# Varying a nanobody against Clostridioides Soj

The target is the Soj protein from Clostridioides: MKIISILSFKGGTGKTITSANMADILSVVHKKRVLLIDADKQGNLSQYFSKFEEKKGKGTAEMLLEDNANIHEYICKTENKNIDIITSNMYLYQADRMLFDSDRDKFSILKRLLEKVKNEYDFCIIDNAPSVDIVTINSLVASDEVIITVRADNFSLKGIKELLEQIENAKHVNKKIKFKGCIITHYQNNDVNNQFITLLQNICKVFETVIRLNKNVAESTFYQKTIMKYNKRCGATIDYKKLVNEYLNIE

The starting nanobody, numbered sequentially like the target, is: EVQLVESGGGLVQPGGSLRLSCAASGRMDDLYLMGWFRQAPGQEREFVALIGTDGQHTDYSDSAKGRFTISRDNAKNTVYLQMNSLKPEDTGVYFCAAVPEDDGTDQYWGQGTQVTVSS

Folding the sequences together gives this model.
Amino acid sequence: MKIISILSFKGGTGKTITSANMADILSVVHKKRVLLIDADKQGNLSQYFSKFEEKKGKGTAEMLLEDNANIHEYICKTENKNIDIITSNMYLYQADRMLFDSDRDKFSILKRLLEKVKNEYDFCIIDNAPSVDIVTINSLVASDEVIITVRADNFSLKGIKELLEQIENAKHVNKKIKFKGCIITHYQNNDVNNQFITLLQNICKVFETVIRLNKNVAESTFYQKTIMKYNKRCGATIDYKKLVNEYLNIE
Amino acid sequence: EVQLVESGGGLVQPGGSLRLSCAASGRMDDLYLMGWFRQAPGQEREFVALIGTDGQHTDYSDSAKGRFTISRDNAKNTVYLQMNSLKPEDTGVYFCAAVPEDDGTDQYWGQGTQVTVSS
């Protein structure tokens, strides 16, 4: 099983959309079994694949807090038989605080849990909150690869460098972790966007595939559908298919 | 960050009307695709209506067509759902949703307002 963390410095960078659409394309186009983990208290990834709930349930927070948790009790099926999900709720905020005060090995909980399902899935994609807390550290300690989503029109080089430092620091505990690259989202072909991409390329690896600004993305998000389910022929669907091909090293 | 606050829910008799409001606050310089979902007890959340930033691009579920009208006041960042000819099956919690129209990366939700259609 390959474990991938999706990170961003701030909200609105296409983090959740990338997590959802990579999973959908990996499963539908490439016939992969995918486990999704919603590790963002906003629950946006959960909305694509299962209902978001305001009440305490069997989500990521509850799983991380339970002593000797059985991960299978937290995995929900989706309408896609090749995608399962562990959902999120607002209880994730409390989990971070409770883990901080815990005497447990609070950084490797998710790693130990995912080891128990490593033969059941080809990929695990973790949709992280745009903050670096104990939940995010659990994701980094468990992950093989990290992807950062960045808007071409609005980003912080300082913020991206801070995330890159956190990934580098995580190598002291998780020697297998690799920064896979930045994915450019909200792309428009103009001088400002292209200059920003060039600046980013000087500091880290950037995927060649860009995700273009497309109104179908907003509509797909609103209808709670992946872009391929919403409009299989739009530019954003083409871009995400190319992105997954690049990620898999295929043409 | 965007905050959404719904109002206008309540108890109404079959055939009655309600007008829901959803006020958006926070980042006010963005343009938002906005609309409504509803959730009946024991059911999944379902689409009701959508309106684009220009107030002209609208969409309705089959159950809403001809009975419900969505409108918006961009000066107030508020979206309205006029619900006429209400039926018991319209009973549920009505949630406001918003997505930045130009990037569509995240969806924001309100806390919901209860609508009950009963004799």
């Amino acid at each position: 099983m390959k474990i991938i963390s999706i990170l961003s410095f701030k909200g609105g960078t296409g983090k959740t959309i990338t997590s959802a659409n990579m999973a959908d394309i990996l499963s539908v186009v490439h016939k992969k079994r995918v486990l999704l983990i919603d590790a963002d208290k906003q629950g946006n990834l959960s909305q694509y694949f299962s209902k978001f709930e305001e009440k305490k349930g069997k989500g990521t927070a509850e799983m991380l807090l339970e002593d000797n948790a059985n991960i299978h009790e937290y995995i929900c099926k989706t309408e896609n038989k090749n995608i399962d999900i562990i959902t999120s709720n607002m209880y994730l905020y409390q989990a971070d605080r409770m883990l901080f005060d815990s005497d447990r090995d609070k950084f490797s909980i998710l790693k130990r849990l995912l080891e128990k399902v490593k033969n059941e899935y080809d990929f695990c994609i973790i949709d992280n909150a745009p903050s670096v807390d104990i939940v995010t550290i659990n994701s980094l300690v468990a992950s093989d690869e990290v992807i950062i989503t960045v808007r071409a029109d609005n980003f912080s080089l300082k913020g991206i460098k801070e995330l890159l430092e956190q990934i580098e620091n995580a190598k002291h505990v998780n020697k297998k972790i690799k920064f896979k690259g930045c994915i450019i989202t909200h792309y428009q072909n103009n001088d400002v966007n292209n200059q920003f991409i060039t600046l980013l390329q000087n500091i880290c690896k950037v995927f060649e595939t860009v995700i273009r600004l497309n109104k179908n993305v907003a509509e797909s998000t609103f209808y709670q559908k992946t872009i391929m389910k919403y409009n299989k022929r739009c530019g954003a669907t083409i871009d995400y298919k190319k992105l997954v091909n690049e990620y898999l090293n295929i043409e | 960050e965007v905050q959404l606050v719904e109002s206008g829910g309540g108890l109404v008799q079959p055939g009655g009307s309600l007008r829901l409001s959803c006020a958006a606050s926070g980042r006010m310089d963005d343009l938002y695709l906005m609309g409504w979902f509803r959730q009946a007890p024991g059911q999944e959340r379902e689409f009701v209506a959508l309106i684009g930033t220009d107030g002209q691009h609208t969409d309705y579920s089959d159950s809403a067509k001809g009975r419900f009208t969505i409108s918006r006041d961009n000066a107030k960042n508020t979206v309205y759902l006029q619900m006429n000819s209400l039926k018991p099956e319209d009973t549920g919690v009505y949630f406001c949703a918003a997505v930045p129209e130009d990037d569509g990366t995240d969806q924001y939700w309100g806390q919901g307002t209860q609508v009950t259609v009963s004799s």

Every structure here is modelled, and every effect on binding is a computed judgement of that model, not a measurement.

## 1. D103L/T105F

Problem: In the binder's CDR3, Asp103 salt-bridges to target Arg151 and packs against His186. Binder Thr105 hydrogen-bonds to the target's Gly12 backbone and rests on Gly14 and Ile17. Does D103L/T105F make the binder stickier?

Solution: No, it is predicted to be about equally sticky, so the parent stays. Leu103 packs against target His186, Leu213 and Val217, Phe105 only grazes the Gly12 loop, and binder Gly104 loses its backbone bond to target Thr221. New hydrophobic contact may offset the lost polar bonds.

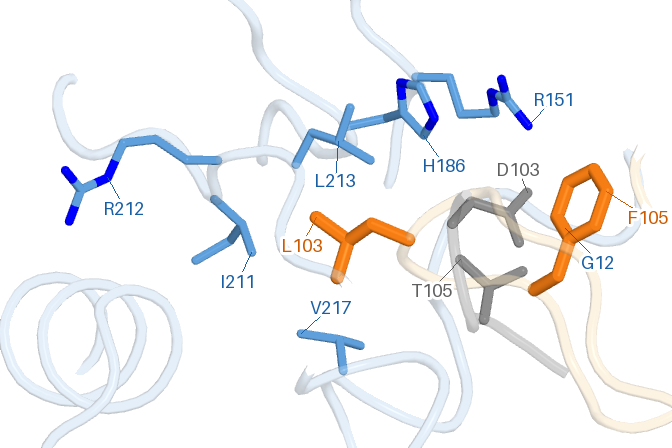
D103L/T105F near target Gly12, Arg151, His186, Leu213 and Val217, with old side chains gray, new ones orange and target residues blue. The close-ups each come from a single predicted structure, whose polar contacts are dashed; the text goes by what most predictions agree on, which may be fewer bonds.

## 2. H57R/T105D

Problem: Binder His57, in CDR2, brushes target Glu219, while Thr105 bonds to target Gly12. Where does H57R/T105D stand relative to the parent?

Solution: Ahead, by prediction, and it becomes the parent. Arg57 forms a salt bridge with Glu219. Asp105 hydrogen-bonds to the target backbone from Gly14 through Ile17, although binder Asp106 loses its bond to Gly12. This stretch resembles a phosphate-binding loop, whose backbone NH groups should welcome a carboxylate. Either replacement could account for the gain.

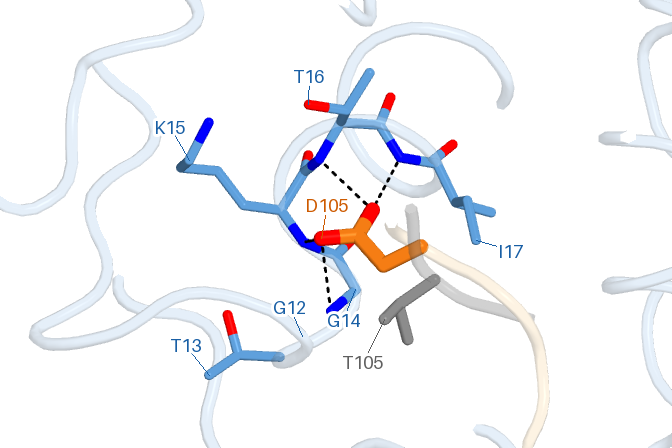
T105D beside target Gly12 through Ile17.

## 3. Y32F

Problem: Binder Tyr32, in CDR1, packs against target Lys215 and Glu219 and hydrogen-bonds to the latter. What does Y32F do to binding?

Solution: Predicted binding is essentially unchanged, and the parent stays. Phe32 keeps both packing partners and adds target Ala218, while binder Val99 slips off target Thr221. The hydroxyl seems dispensable.

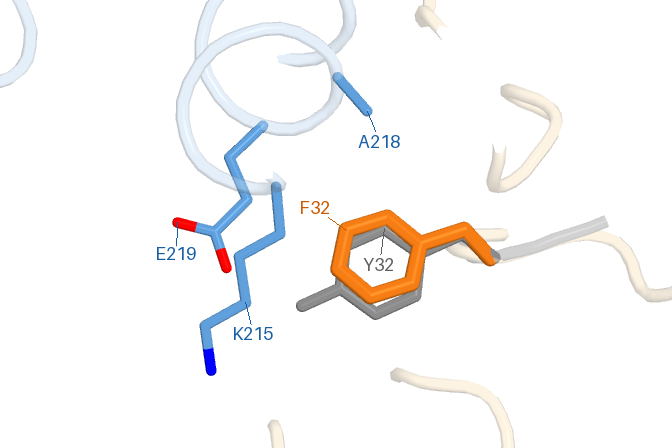
Y32F with target Lys215, Ala218 and Glu219.

## 4. D59E/D103E/G104A

Problem: Binder Asp59, in CDR2, hydrogen-bonds to target Tyr223. In this parent, Asp103 only skims target Ile17 and His186, and Gly104 bonds through its backbone to target Thr221. Which binds more strongly, D59E/D103E/G104A or the parent?

Solution: The parent, in the model. Glu59 retains Tyr223, and Glu103 touches target Gly12 and bonds to His186. Ala104 packs against target Ala218 and Thr221 but loses the backbone bond, and binder Val99 leaves Thr221. The added methyl may shift the loop, but the replacements cannot be judged separately here.

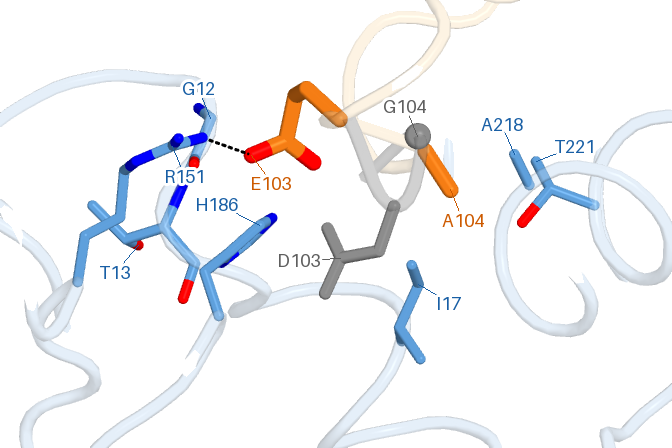
D103E/G104A near target Gly12, His186, Ala218 and Thr221.

## 5. A97L/G104F/Q107T

Problem: In the binder's CDR3, Ala97 touches target Phe222 and Gly104 bonds to target Thr221. Binder Gln107 packs against Thr221 and bonds to the Phe222 backbone. Is A97L/G104F/Q107T stickier?

Solution: No, it is predicted to be less sticky and is dropped. Leu97 still meets Phe222, and Phe104 keeps its bond while adding target Val217 and Ala218. Thr107 trades the Phe222 bond for bonds to target Asn44 and Gln47, and binder Tyr32 loses its bond to target Glu219. Crowding is possible, though the contacts show no clear cause.

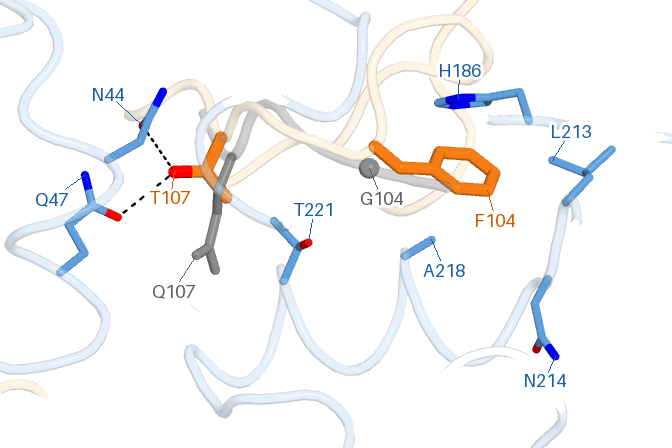
G104F/Q107T near target Asn44, Gln47, Ala218 and Thr221.

## 6. D59E

Problem: Binder Asp59 hydrogen-bonds to target Tyr223. Where does D59E alone stand against the parent?

Solution: Behind it in predicted binding, so Asp59 stays. Glu59 makes the same bond, while binder Tyr32 loses its packing on target Lys215. The contacts explain little, but with the charge unchanged, the extra length probably fits less well.

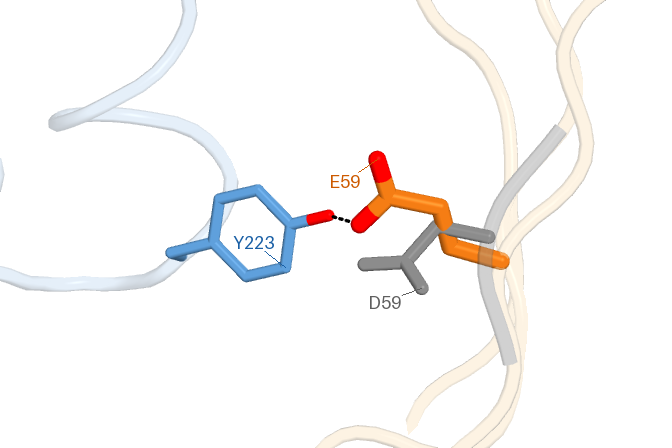
D59E beside target Tyr223.

## 7. Q56R/D102E/D106R

Problem: Binder Gln56, in CDR2, has no steady target contact. In CDR3, Asp102 grazes target Arg151, His186 and Leu213, and Asp106 grazes target Asn44. What consequence does Q56R/D102E/D106R have?

Solution: Hardly any is predicted, and the parent stays. Arg56 remains unengaged, Arg106 makes only glancing contacts, and Glu102 gains backbone bonds with Arg151 and His186. Such loosely engaged positions may tolerate even a charge reversal.

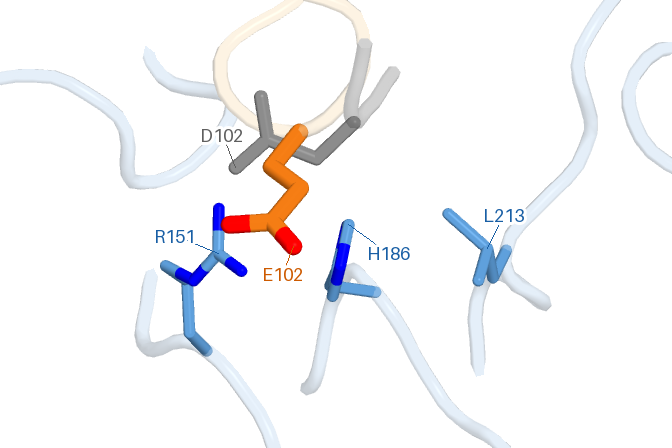
D102E with target Arg151, His186 and Leu213.

## 8. M34V/A98R/G104S

Problem: Binder Met34 in CDR1 and Ala98 in CDR3 lie just within reach of target Phe222, and binder Gly104 bonds to target Thr221. How does M34V/A98R/G104S rank against the parent?

Solution: The parent is predicted to bind far more strongly and is kept. The mutant cannot be placed reliably, so its contacts are unknown. A large, charged arginine at the base of CDR3 might disturb the loop, but any of the three could be responsible.

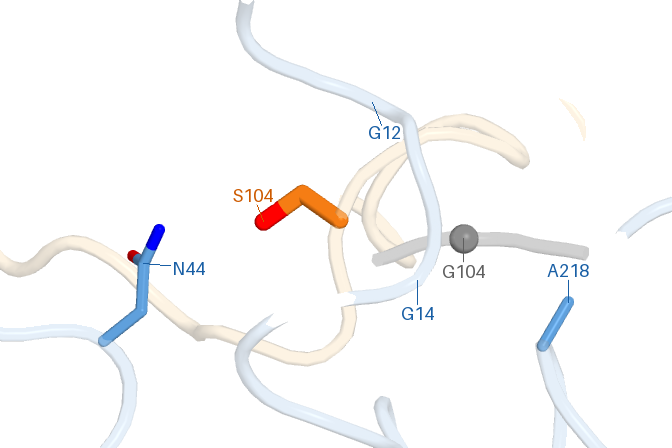
G104S, laid onto the parent's pose, near target Gly12, Gly14, Asn44 and Ala218.

## 9. L50E/P100L

Problem: Binder Leu50, in CDR2, packs against target Phe222 and Tyr223, while Pro100, in CDR3, brushes target Ala218. Does L50E/P100L make the binder stickier?

Solution: No, it is modelled as far less sticky and is discarded. Glu50 meets both rings and bonds to Tyr223, while binder Asp59 loses that bond and Val99 leaves target Thr221. Leu100 still only brushes Ala218. Burying a charge beside Asp59 may be costly, as may losing proline's rigidity.

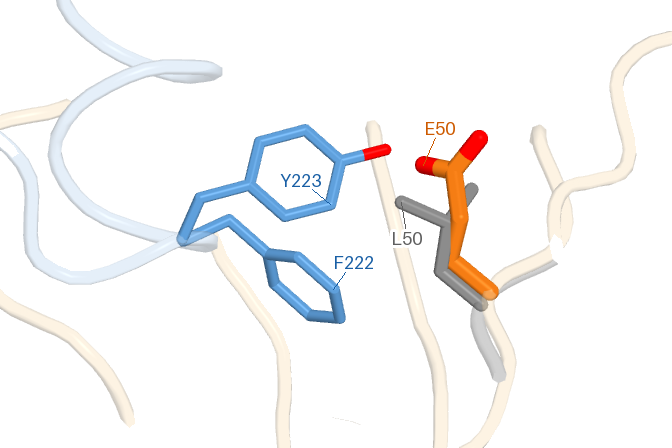
L50E against target Phe222 and Tyr223.

## 10. A97D

Problem: Binder Ala97, at the base of CDR3, packs against target Phe222. Where does A97D stand relative to the parent?

Solution: Ahead in the prediction, making it the new parent. Asp97 still touches Phe222. Binder Leu33 gains target Ala218, Asp102 bonds to target His186, and Asp103 meets target Gly12, while Tyr32 loses its packing on target Lys215 and its bond to Glu219. An acid is no obvious partner for a phenyl ring, so the benefit may come from repositioning the loops.

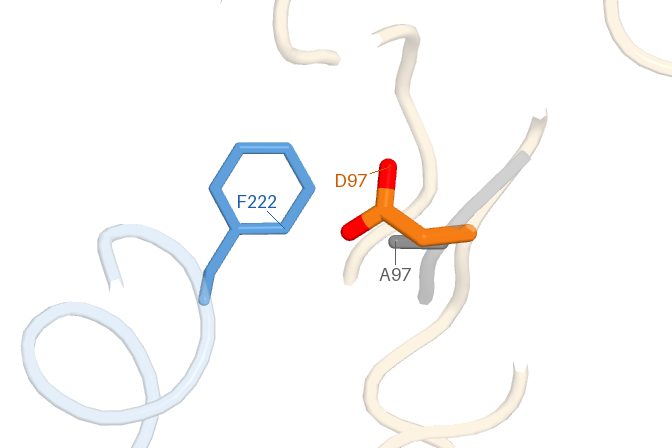
A97D beside target Phe222.

## 11. L50I/D102N/Q107L

Problem: Binder Leu50 rests on target Phe222 and Tyr223, and Asp102 bonds to target His186. Binder Gln107 packs against target Thr221 and hydrogen-bonds with Asn44 and Phe222. What does L50I/D102N/Q107L do to binding?

Solution: Predicted binding weakens, and the parent stays. Ile50 keeps both rings, but Asn102 and Leu107 shift to packing on target Leu213 and Gln224, respectively. Binder Asp59 also loses its bond to Tyr223. The combined loss of hydrogen bonds is a plausible cause.

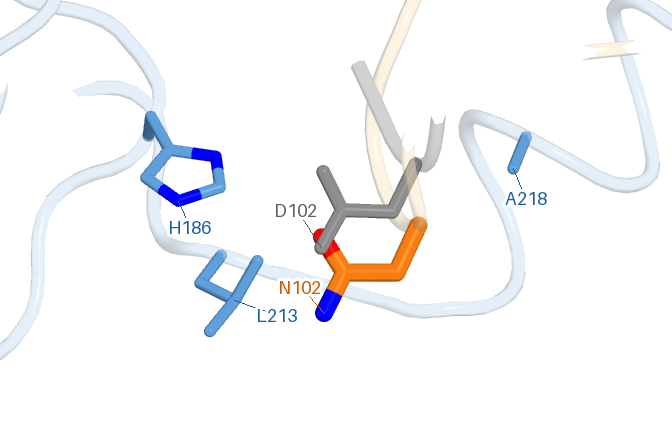
D102N near target His186, Leu213 and Ala218.

## 12. D59E/V99Y/D102F

Problem: Binder Val99, in CDR3, nestles among target Ala218, Thr221 and Phe222. Binder Asp59 and Asp102 bond to target Tyr223 and His186, respectively. Which binds more strongly, D59E/V99Y/D102F or the parent?

Solution: The parent, by a wide predicted margin. No trustworthy binding arrangement emerges for the mutant. D59E was already unfavorable alone, and tyrosine may be too large for valine's niche, but the blame cannot be apportioned.

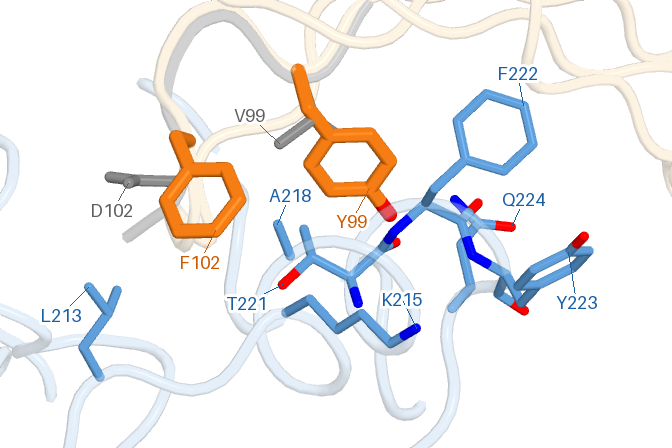
V99Y/D102F, laid onto the parent's pose, near target Leu213, Ala218, Thr221 and Phe222.

## 13. Q107L

Problem: Binder Gln107 links target Asn44, Thr221 and Phe222. Is Q107L alone stickier than the parent?

Solution: No, it is computed to be less sticky and is set aside. Leu107 exchanges those partners for target Gln224. Binder Asp102 also leaves target His186, and Asp105 loses its bond to target Gly14. Leucine seems to unsettle the surrounding loop.

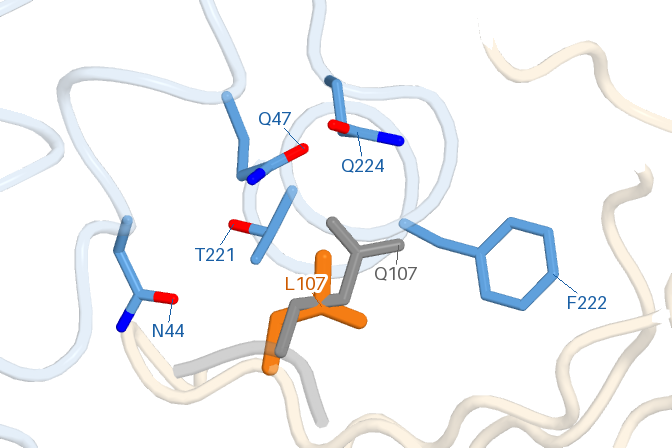
Q107L among target Asn44, Gln47, Thr221, Phe222 and Gln224.

## 14. L33I/D105E/Q107I

Problem: Binder Leu33, in CDR1, packs against target Ala218, Glu219 and Phe222. Binder Asp105 bonds to the target backbone from Gly14 through Ile17, and Gln107 contacts target Asn44, Thr221 and Phe222. Where does L33I/D105E/Q107I stand?

Solution: Ahead of the parent in predicted binding, so it is adopted. Ile33 keeps the same partners. Glu105 preserves the bonds along that stretch and packs against all of it, perhaps because it reaches deeper. Ile107 gives up glutamine's hydrogen bonds but, unlike leucine, stays on Thr221. Binder Asp102 gains a salt bridge to target Arg151, despite nearing the like-charged Asp153. No single replacement can claim the credit.

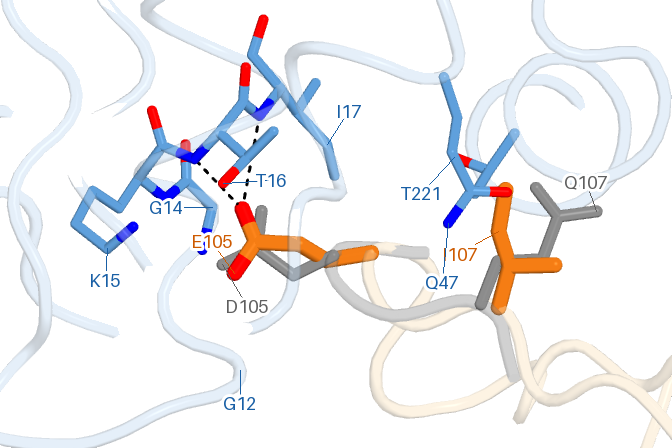
D105E/Q107I near target Gly14 through Ile17, Gln47 and Thr221.

## What Soj wants from a binder

The best design carries L33I/H57R/A97D/T105E/Q107I relative to the start and is predicted to bind far better, with a confidently modelled interface: EVQLVESGGGLVQPGGSLRLSCAASGRMDDLYIMGWFRQAPGQEREFVALIGTDGQRTDYSDSAKGRFTISRDNAKNTVYLQMNSLKPEDTGVYFCDAVPEDDGEDIYWGQGTQVTVSS

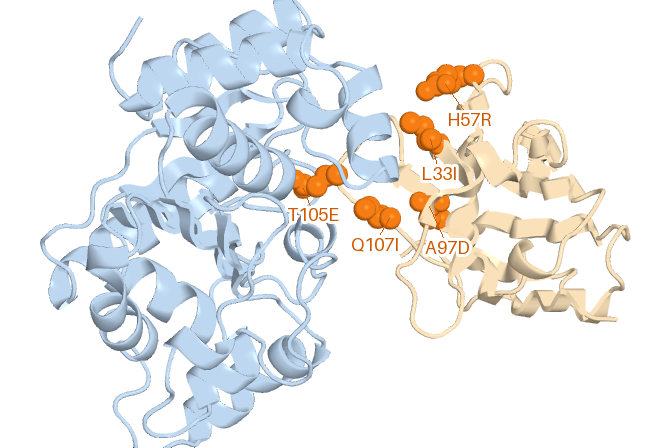
The final complex, with the target pale blue, the binder pale orange and side chains that differ from the start as orange spheres.

The predictions favor hydrophobic cover for target Ala218, Thr221, Phe222 and Tyr223, supplied by binder Ile33, framework Phe37 and Phe47, Leu50, Val99 and Ile107. Around it, they favor binder Arg57 facing target Glu219 and Tyr230, and the short Asp59 facing target Tyr223. In CDR3, they favor an acid at 105 for the target's Gly14 to Ile17 backbone, with Asp102 beside target Arg151 and Gly104 against target Thr221. Binder Asp97 helps on its own, probably indirectly.

The clearest replacements to avoid are D59E and Q107L, each predicted to weaken binding alone. Charge at binder position 50, bulk at 98 or 99, and any side chain at 104 also look risky, although these appear only in combinations.